# Tuning a helical minibinder against the toxin RelE

The binder covered a mostly helical surface of RelE, an addiction module toxin from Atopobiaceae, where charged side chains surround a small hydrophobic patch.

Target sequence: MAYDVTYTEPAELDKERIVAYLVLEKQSRQAAERFLADVDHVVENLANMPKTYSAVTDGRAAEAGYRKAGFSSYVALYRVLDKTVEIDRIFHAKQDYARLL

Starting binder, 82 residues: MSRLRREAFERALRRARGSAPGETARVYVELAFEEAERARTADEFLEALRRRARERGIPQSLRFYMLVPLLRALDELARRER

Binder helix 4 lay across the patch, formed by target V19, A20, V23 and L24, while helix 3 made salt bridges with target E9 and R17. All structures and binding effects described here were computed, and none was measured. Each mutant was built on the baseline, meaning the best design up to that point, and compared with it.

## 1. L46→Y

Binder L46, on helix 3, rested against target E16 and R17. With tyrosine there, predicted binding was much weaker. No reliable pose emerged, but the larger ring may not have fitted against the target helix.

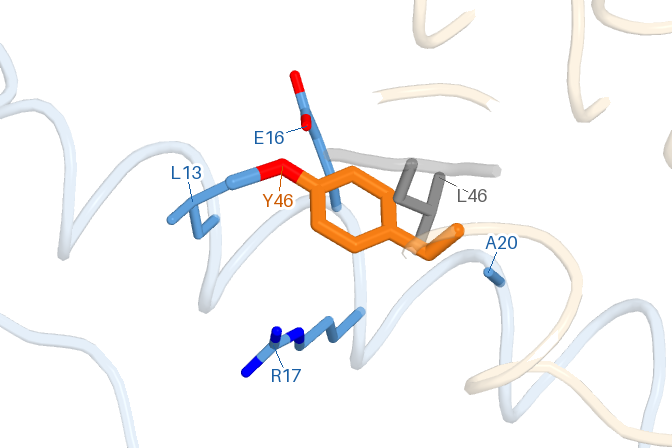
L46→Y beside target L13, E16, R17 and A20, with the old side chain gray, the new one orange and target residues blue. Each close-up shows one of several predicted models, with close polar atoms joined by dashes; the text follows the consensus of the predictions, so the two can differ.

## 2. L46→K

The same leucine, lying against target E16 and R17, became lysine. This mutant was predicted to bind far more weakly and could not be placed with confidence. Leucine probably covered the hydrocarbon stems of those charged residues, a role poorly suited to a positive charge beside R17.

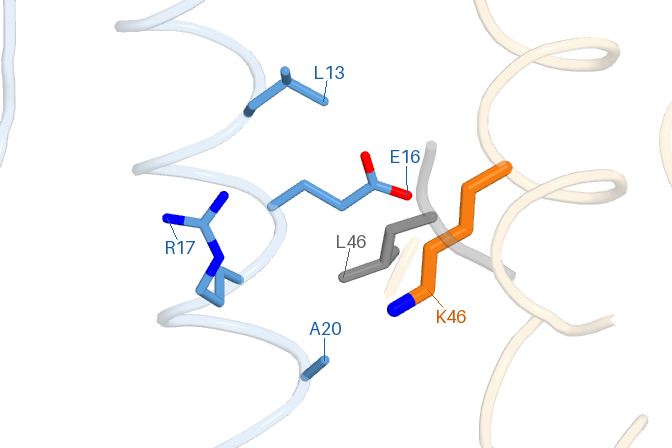
L46→K with target L13, E16, R17 and A20.

## 3. A42→L

Binder A42, on helix 3, had no consistent contact with the target. Leucine made predicted binding stronger, and the mutant became the baseline. L42 reached target A20 and L24, plausibly covering hydrophobic surface that alanine was too short to bury. Elsewhere, binder R50 gained a salt bridge to target E12, and binder V68 met target V23.

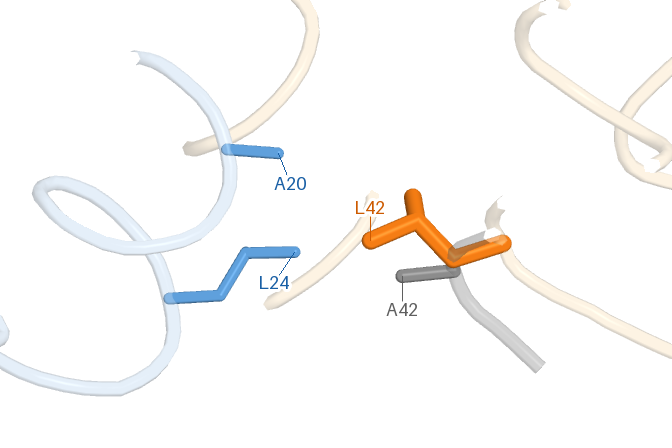
A42→L with target A20 and L24.

## 4. D75→T/R79→D

On binder helix 4, D75 touched target L24 and hydrogen-bonded to Q27, which binder R79 only grazed. Predicted binding was much weaker for the pair. There was no dependable pose to explain the loss, and the two edits' effects could not be separated.

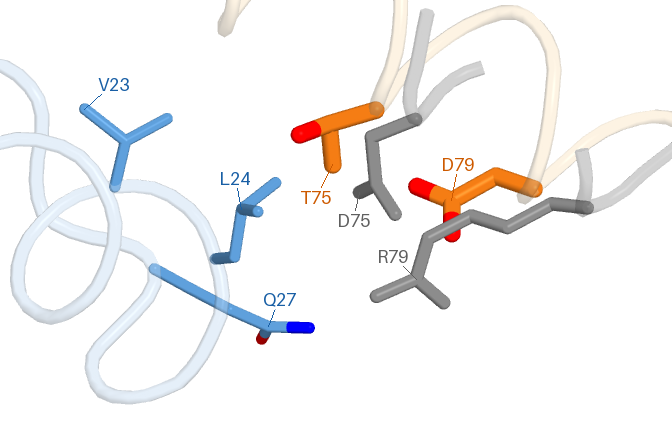
D75→T/R79→D with target V23, L24 and Q27.

## 5. L67→F

Binder L67, on helix 4, sat against target E16 and V19. The phenylalanine mutant was predicted to bind more weakly. F67 touched the same residues, so the contacts did not explain the difference, though a rigid ring may have fitted less comfortably.

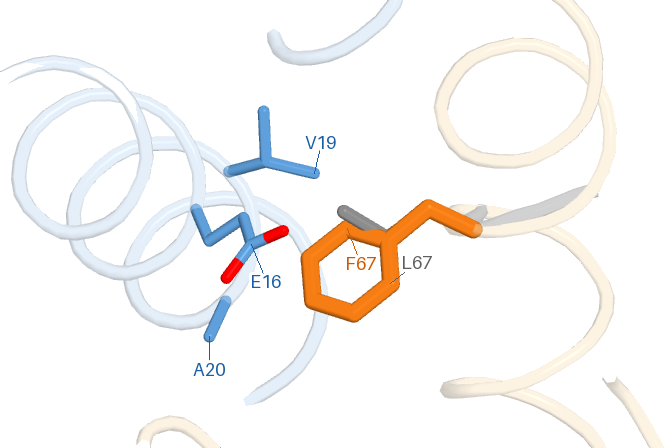
L67→F with target E16, V19 and A20.

## 6. D43→E

Binder D43, on helix 3, formed a salt bridge with target R17. Glutamate left predicted binding about the same and was not kept. The bridge survived, suggesting that either acid could supply the charge. Added contacts from binder L71 to target L24 and from binder R79 to target Q27 brought no clear benefit.

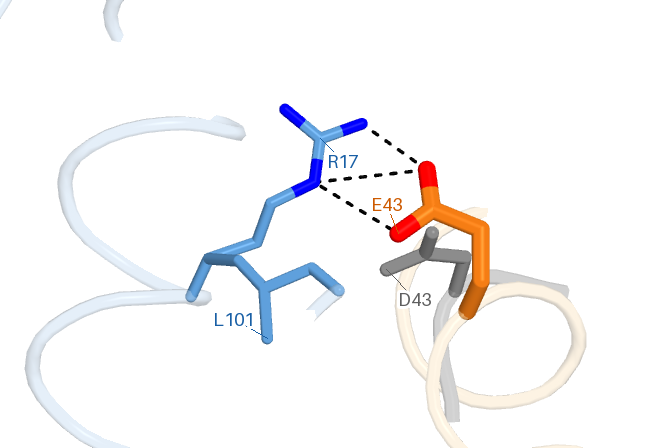
D43→E with target R17 and L101.

## 7. G22→P

Binder G22, in helix 2, made no lasting target contact. With proline, the design was predicted to bind more tightly, and the edit was carried forward. P22 did not engage the target either, but binder Y65 now touched target L36 and hydrogen-bonded to D40. Binder R50 also met target E16, while binder V68 lost target V23. Proline restricts the backbone, so it may have helped by steadying the fold.

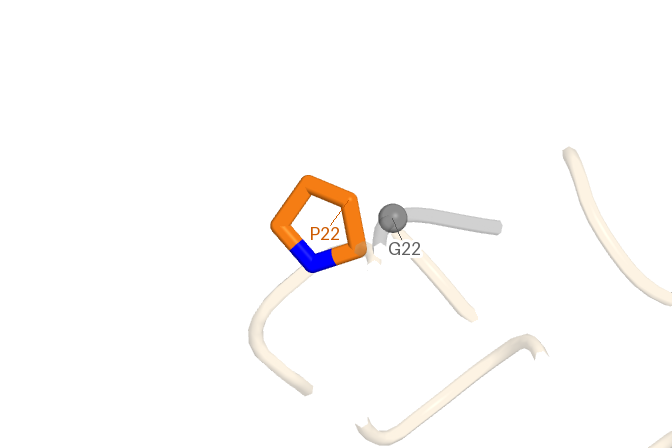
G22→P, with no target residue near enough to draw.

## 8. L71→Y

Binder L71, on helix 4, nestled among target A20, V23 and L24. Tyrosine made predicted binding far weaker, leaving no trustworthy pose. Its bulk and hydroxyl group probably suited this compact hydrophobic patch poorly.

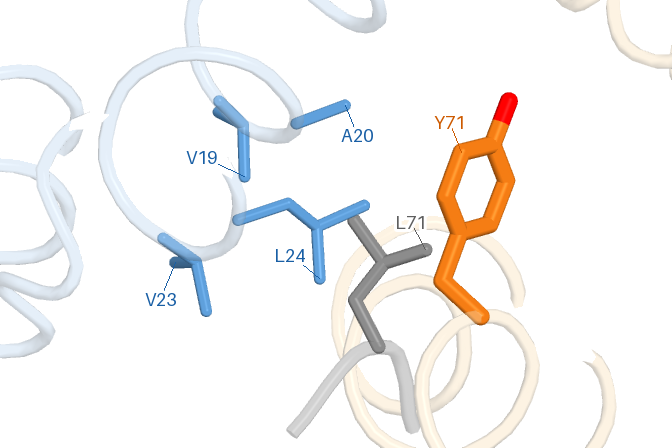
L71→Y with target V19, A20, V23 and L24.

## 9. R50→K/L71→V

Binder R50, on helix 3, lay along target E9, E12 and E16 and formed salt bridges with the first two. Binder L71 covered target A20, V23 and L24. The double mutant was predicted to bind much more weakly, and its placement was uncertain. Lysine may have bridged the acids less well, or valine may have fallen short of the patch, but neither edit was tested alone.

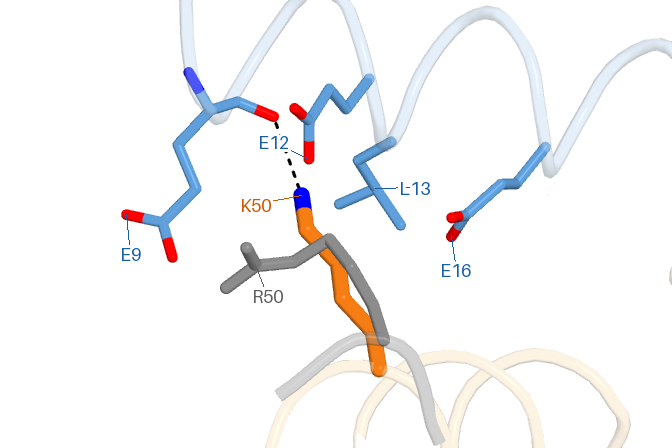
R50→K with target E9, E12, L13 and E16.

## 10. E37→R/Q60→R

Binder E37, on helix 2, had no regular target partner, while Q60, on helix 4, touched target Y7 and hydrogen-bonded to E12. Together the edits made predicted binding much weaker.

R37 still had no partner, and R60 formed a salt bridge with E12 but lost Y7. Binder Y65 also lost target L36 and D40, although binder R54 gained a bridge to target E9. The lost packing may have outweighed the new charge pairs, and either edit could have contributed.

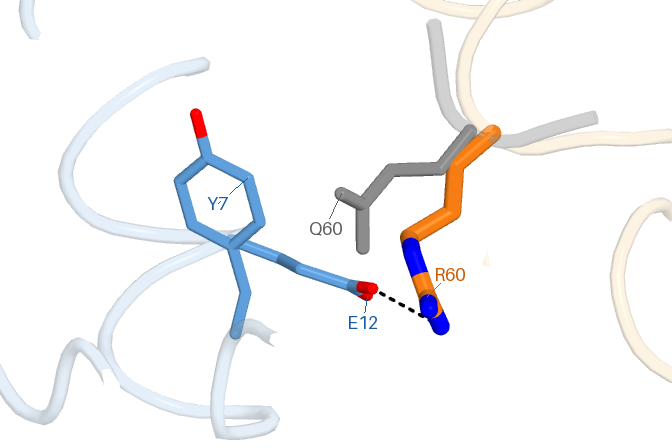
Q60→R with target Y7 and E12.

## 11. D43→G

Glycine replaced the binder aspartate that paired with target R17. Predicted binding was far weaker, with no convincing pose. Losing the acid was a likely cause, given that glutamate had been tolerated, though glycine could also have loosened helix 3.

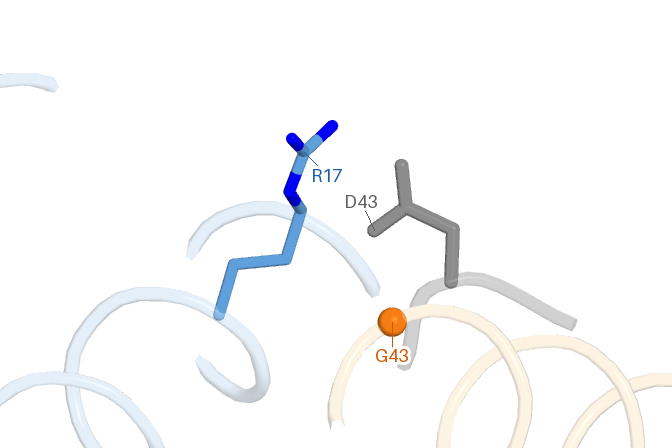
D43→G with target R17.

## 12. D75→R

Binder D75 leaned on target L24 and hydrogen-bonded to Q27. The arginine mutant was predicted to bind about as tightly as the baseline, which stayed in place. R75 touched both residues without the hydrogen bond, suggesting that this position did not require an acid. Elsewhere, binder R54 replaced R50 in bridging to target E9, and binder R63 lost its bridge to target E12.

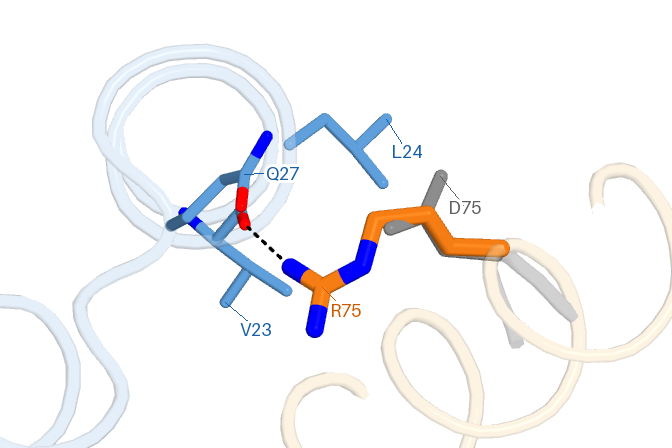
D75→R with target V23, L24 and Q27.

## 13. D43→L/V68→T

Binder D43 paired with target R17, and binder V68, on helix 4, touched target A32. Changing both gave much weaker predicted binding and no reliable pose. Removing the acid could have been enough, but a polar threonine facing nonpolar surface may also have hurt.

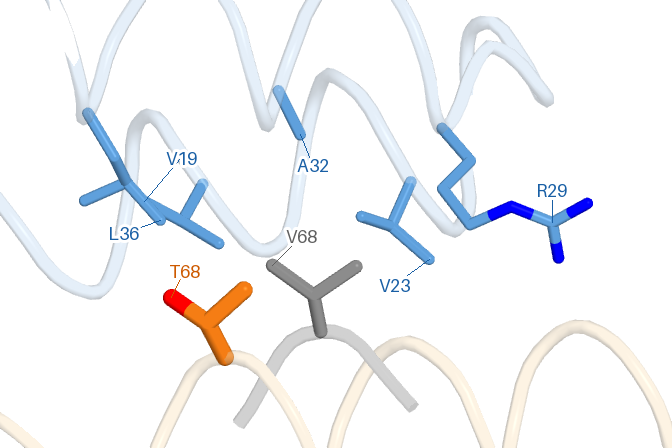
V68→T with target V19, V23, R29, A32 and L36.

## 14. L46→Y/R50→F

Binder L46 contacted target E16 and R17, while binder R50, a helical turn away, faced target E9, E12 and E16. With two aromatics, the design was predicted to bind far more weakly. Its pose was unresolved. L46→Y had already been damaging alone, so the cost of removing arginine's charge remained unknown.

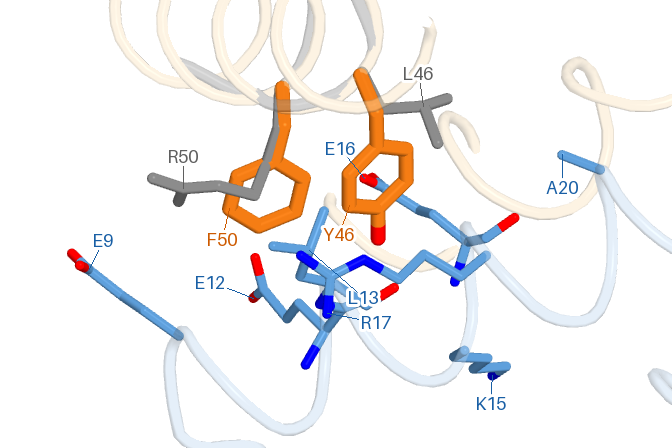
L46→Y/R50→F laid onto the baseline's pose, with target residues including E9, E12, E16 and R17.

## 15. L46→N

Asparagine replaced the binder leucine resting on target E16 and R17. Predicted binding was much weaker, and the complex could not be modelled confidently. Since asparagine is fairly close to leucine in shape, the result suggested that hydrophobic character mattered here as well as size.

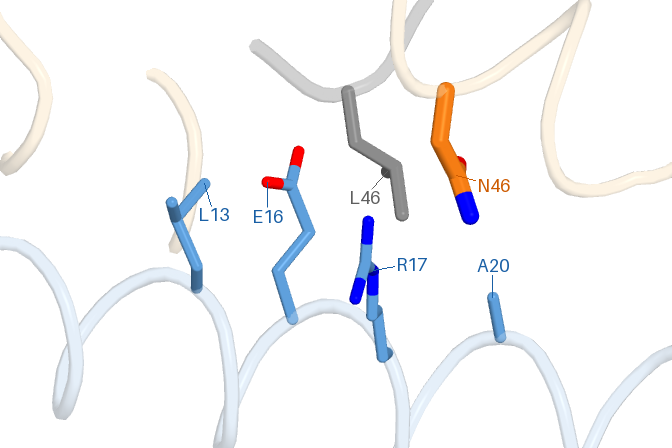
L46→N with target L13, E16, R17 and A20.

## 16. S19→I

Binder S19, on helix 1, had no persistent target contact. Predicted binding was stronger with isoleucine, which joined the baseline. I19 likewise made no steady contact, but binder L46 gained target L13, binder R50 traded its bridge with target E9 for one with E16, and binder L42 lost target L24. Binder R15 also came near the similarly charged target R29. These mixed shifts offered no clear explanation, though better packing within the binder was one possibility.

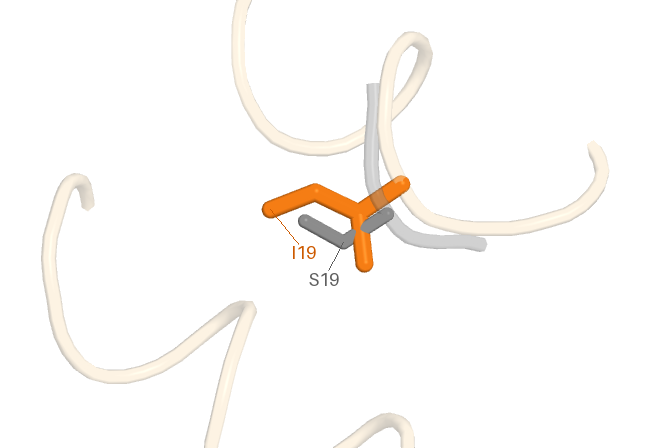
S19→I, with no target residue near enough to draw.

## 17. E47→R/S61→R

In this baseline, binder E47, on helix 3, only brushed target L13, and binder S61, on helix 4, had no stable partner. The mutant was predicted to bind more tightly, and both edits were kept. R47 still just grazed L13, whereas R61 lay against target D40 and formed a salt bridge with it. That pairing was a plausible source of the gain, although no mutant isolated it.

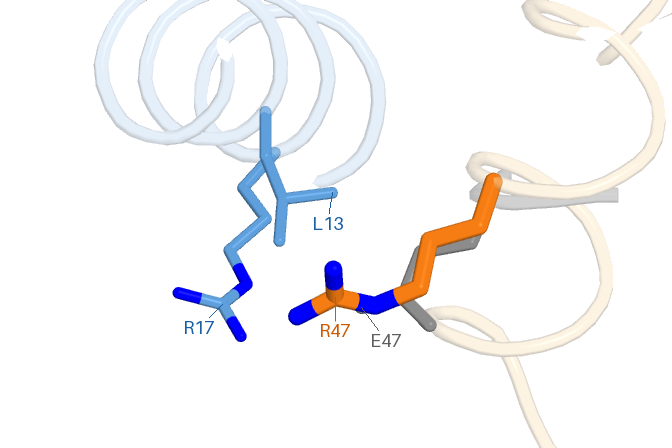
E47→R with target L13 and R17.

## The best design and what the predictions favored

The best design carried S19→I/G22→P/A42→L/E47→R/S61→R. It was predicted to bind much more tightly than the start, with a confidently modelled interface.

Final sequence: MSRLRREAFERALRRARGIAPPETARVYVELAFEEAERARTLDEFLRALRRRARERGIPQRLRFYMLVPLLRALDELARRER

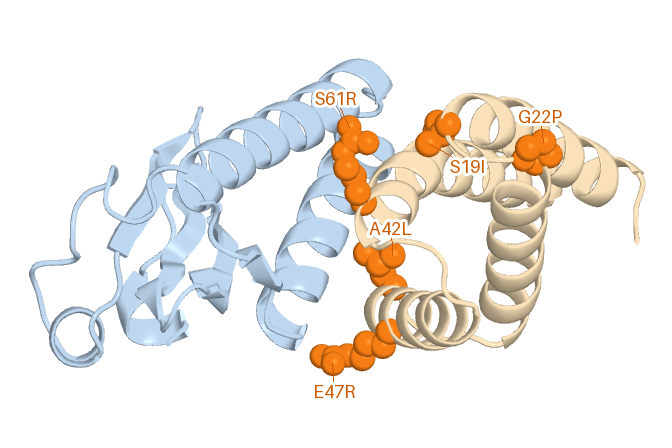
The final complex, with the target pale blue, the binder pale orange and side chains that differ from the start as orange spheres.

The predictions favored aliphatic side chains at the center of the interface: binder L42 on target A20, L46 on L13, E16 and R17, L67 on E16 and V19, and L71 on A20 and V23. Binder V68 and the unedited aromatics F64 and Y65 extended the packing to the target helix bearing A32 and L36.

Around that center, they favored complementary polar groups: an acid at binder position 43 for target R17, arginine at 50 for E12 and E16, glutamine at 60 for Y7 and E12, and arginine at 61 for D40. Support for the last three came only from modelled contacts and paired edits. Binder position 75 accepted either aspartate or arginine, while I19 and P22 appeared to help indirectly.

For tighter predicted binding, the changes to avoid were aromatic rings in place of binder L46, L67 or L71, polar or charged side chains at 46, and loss of the acid at 43.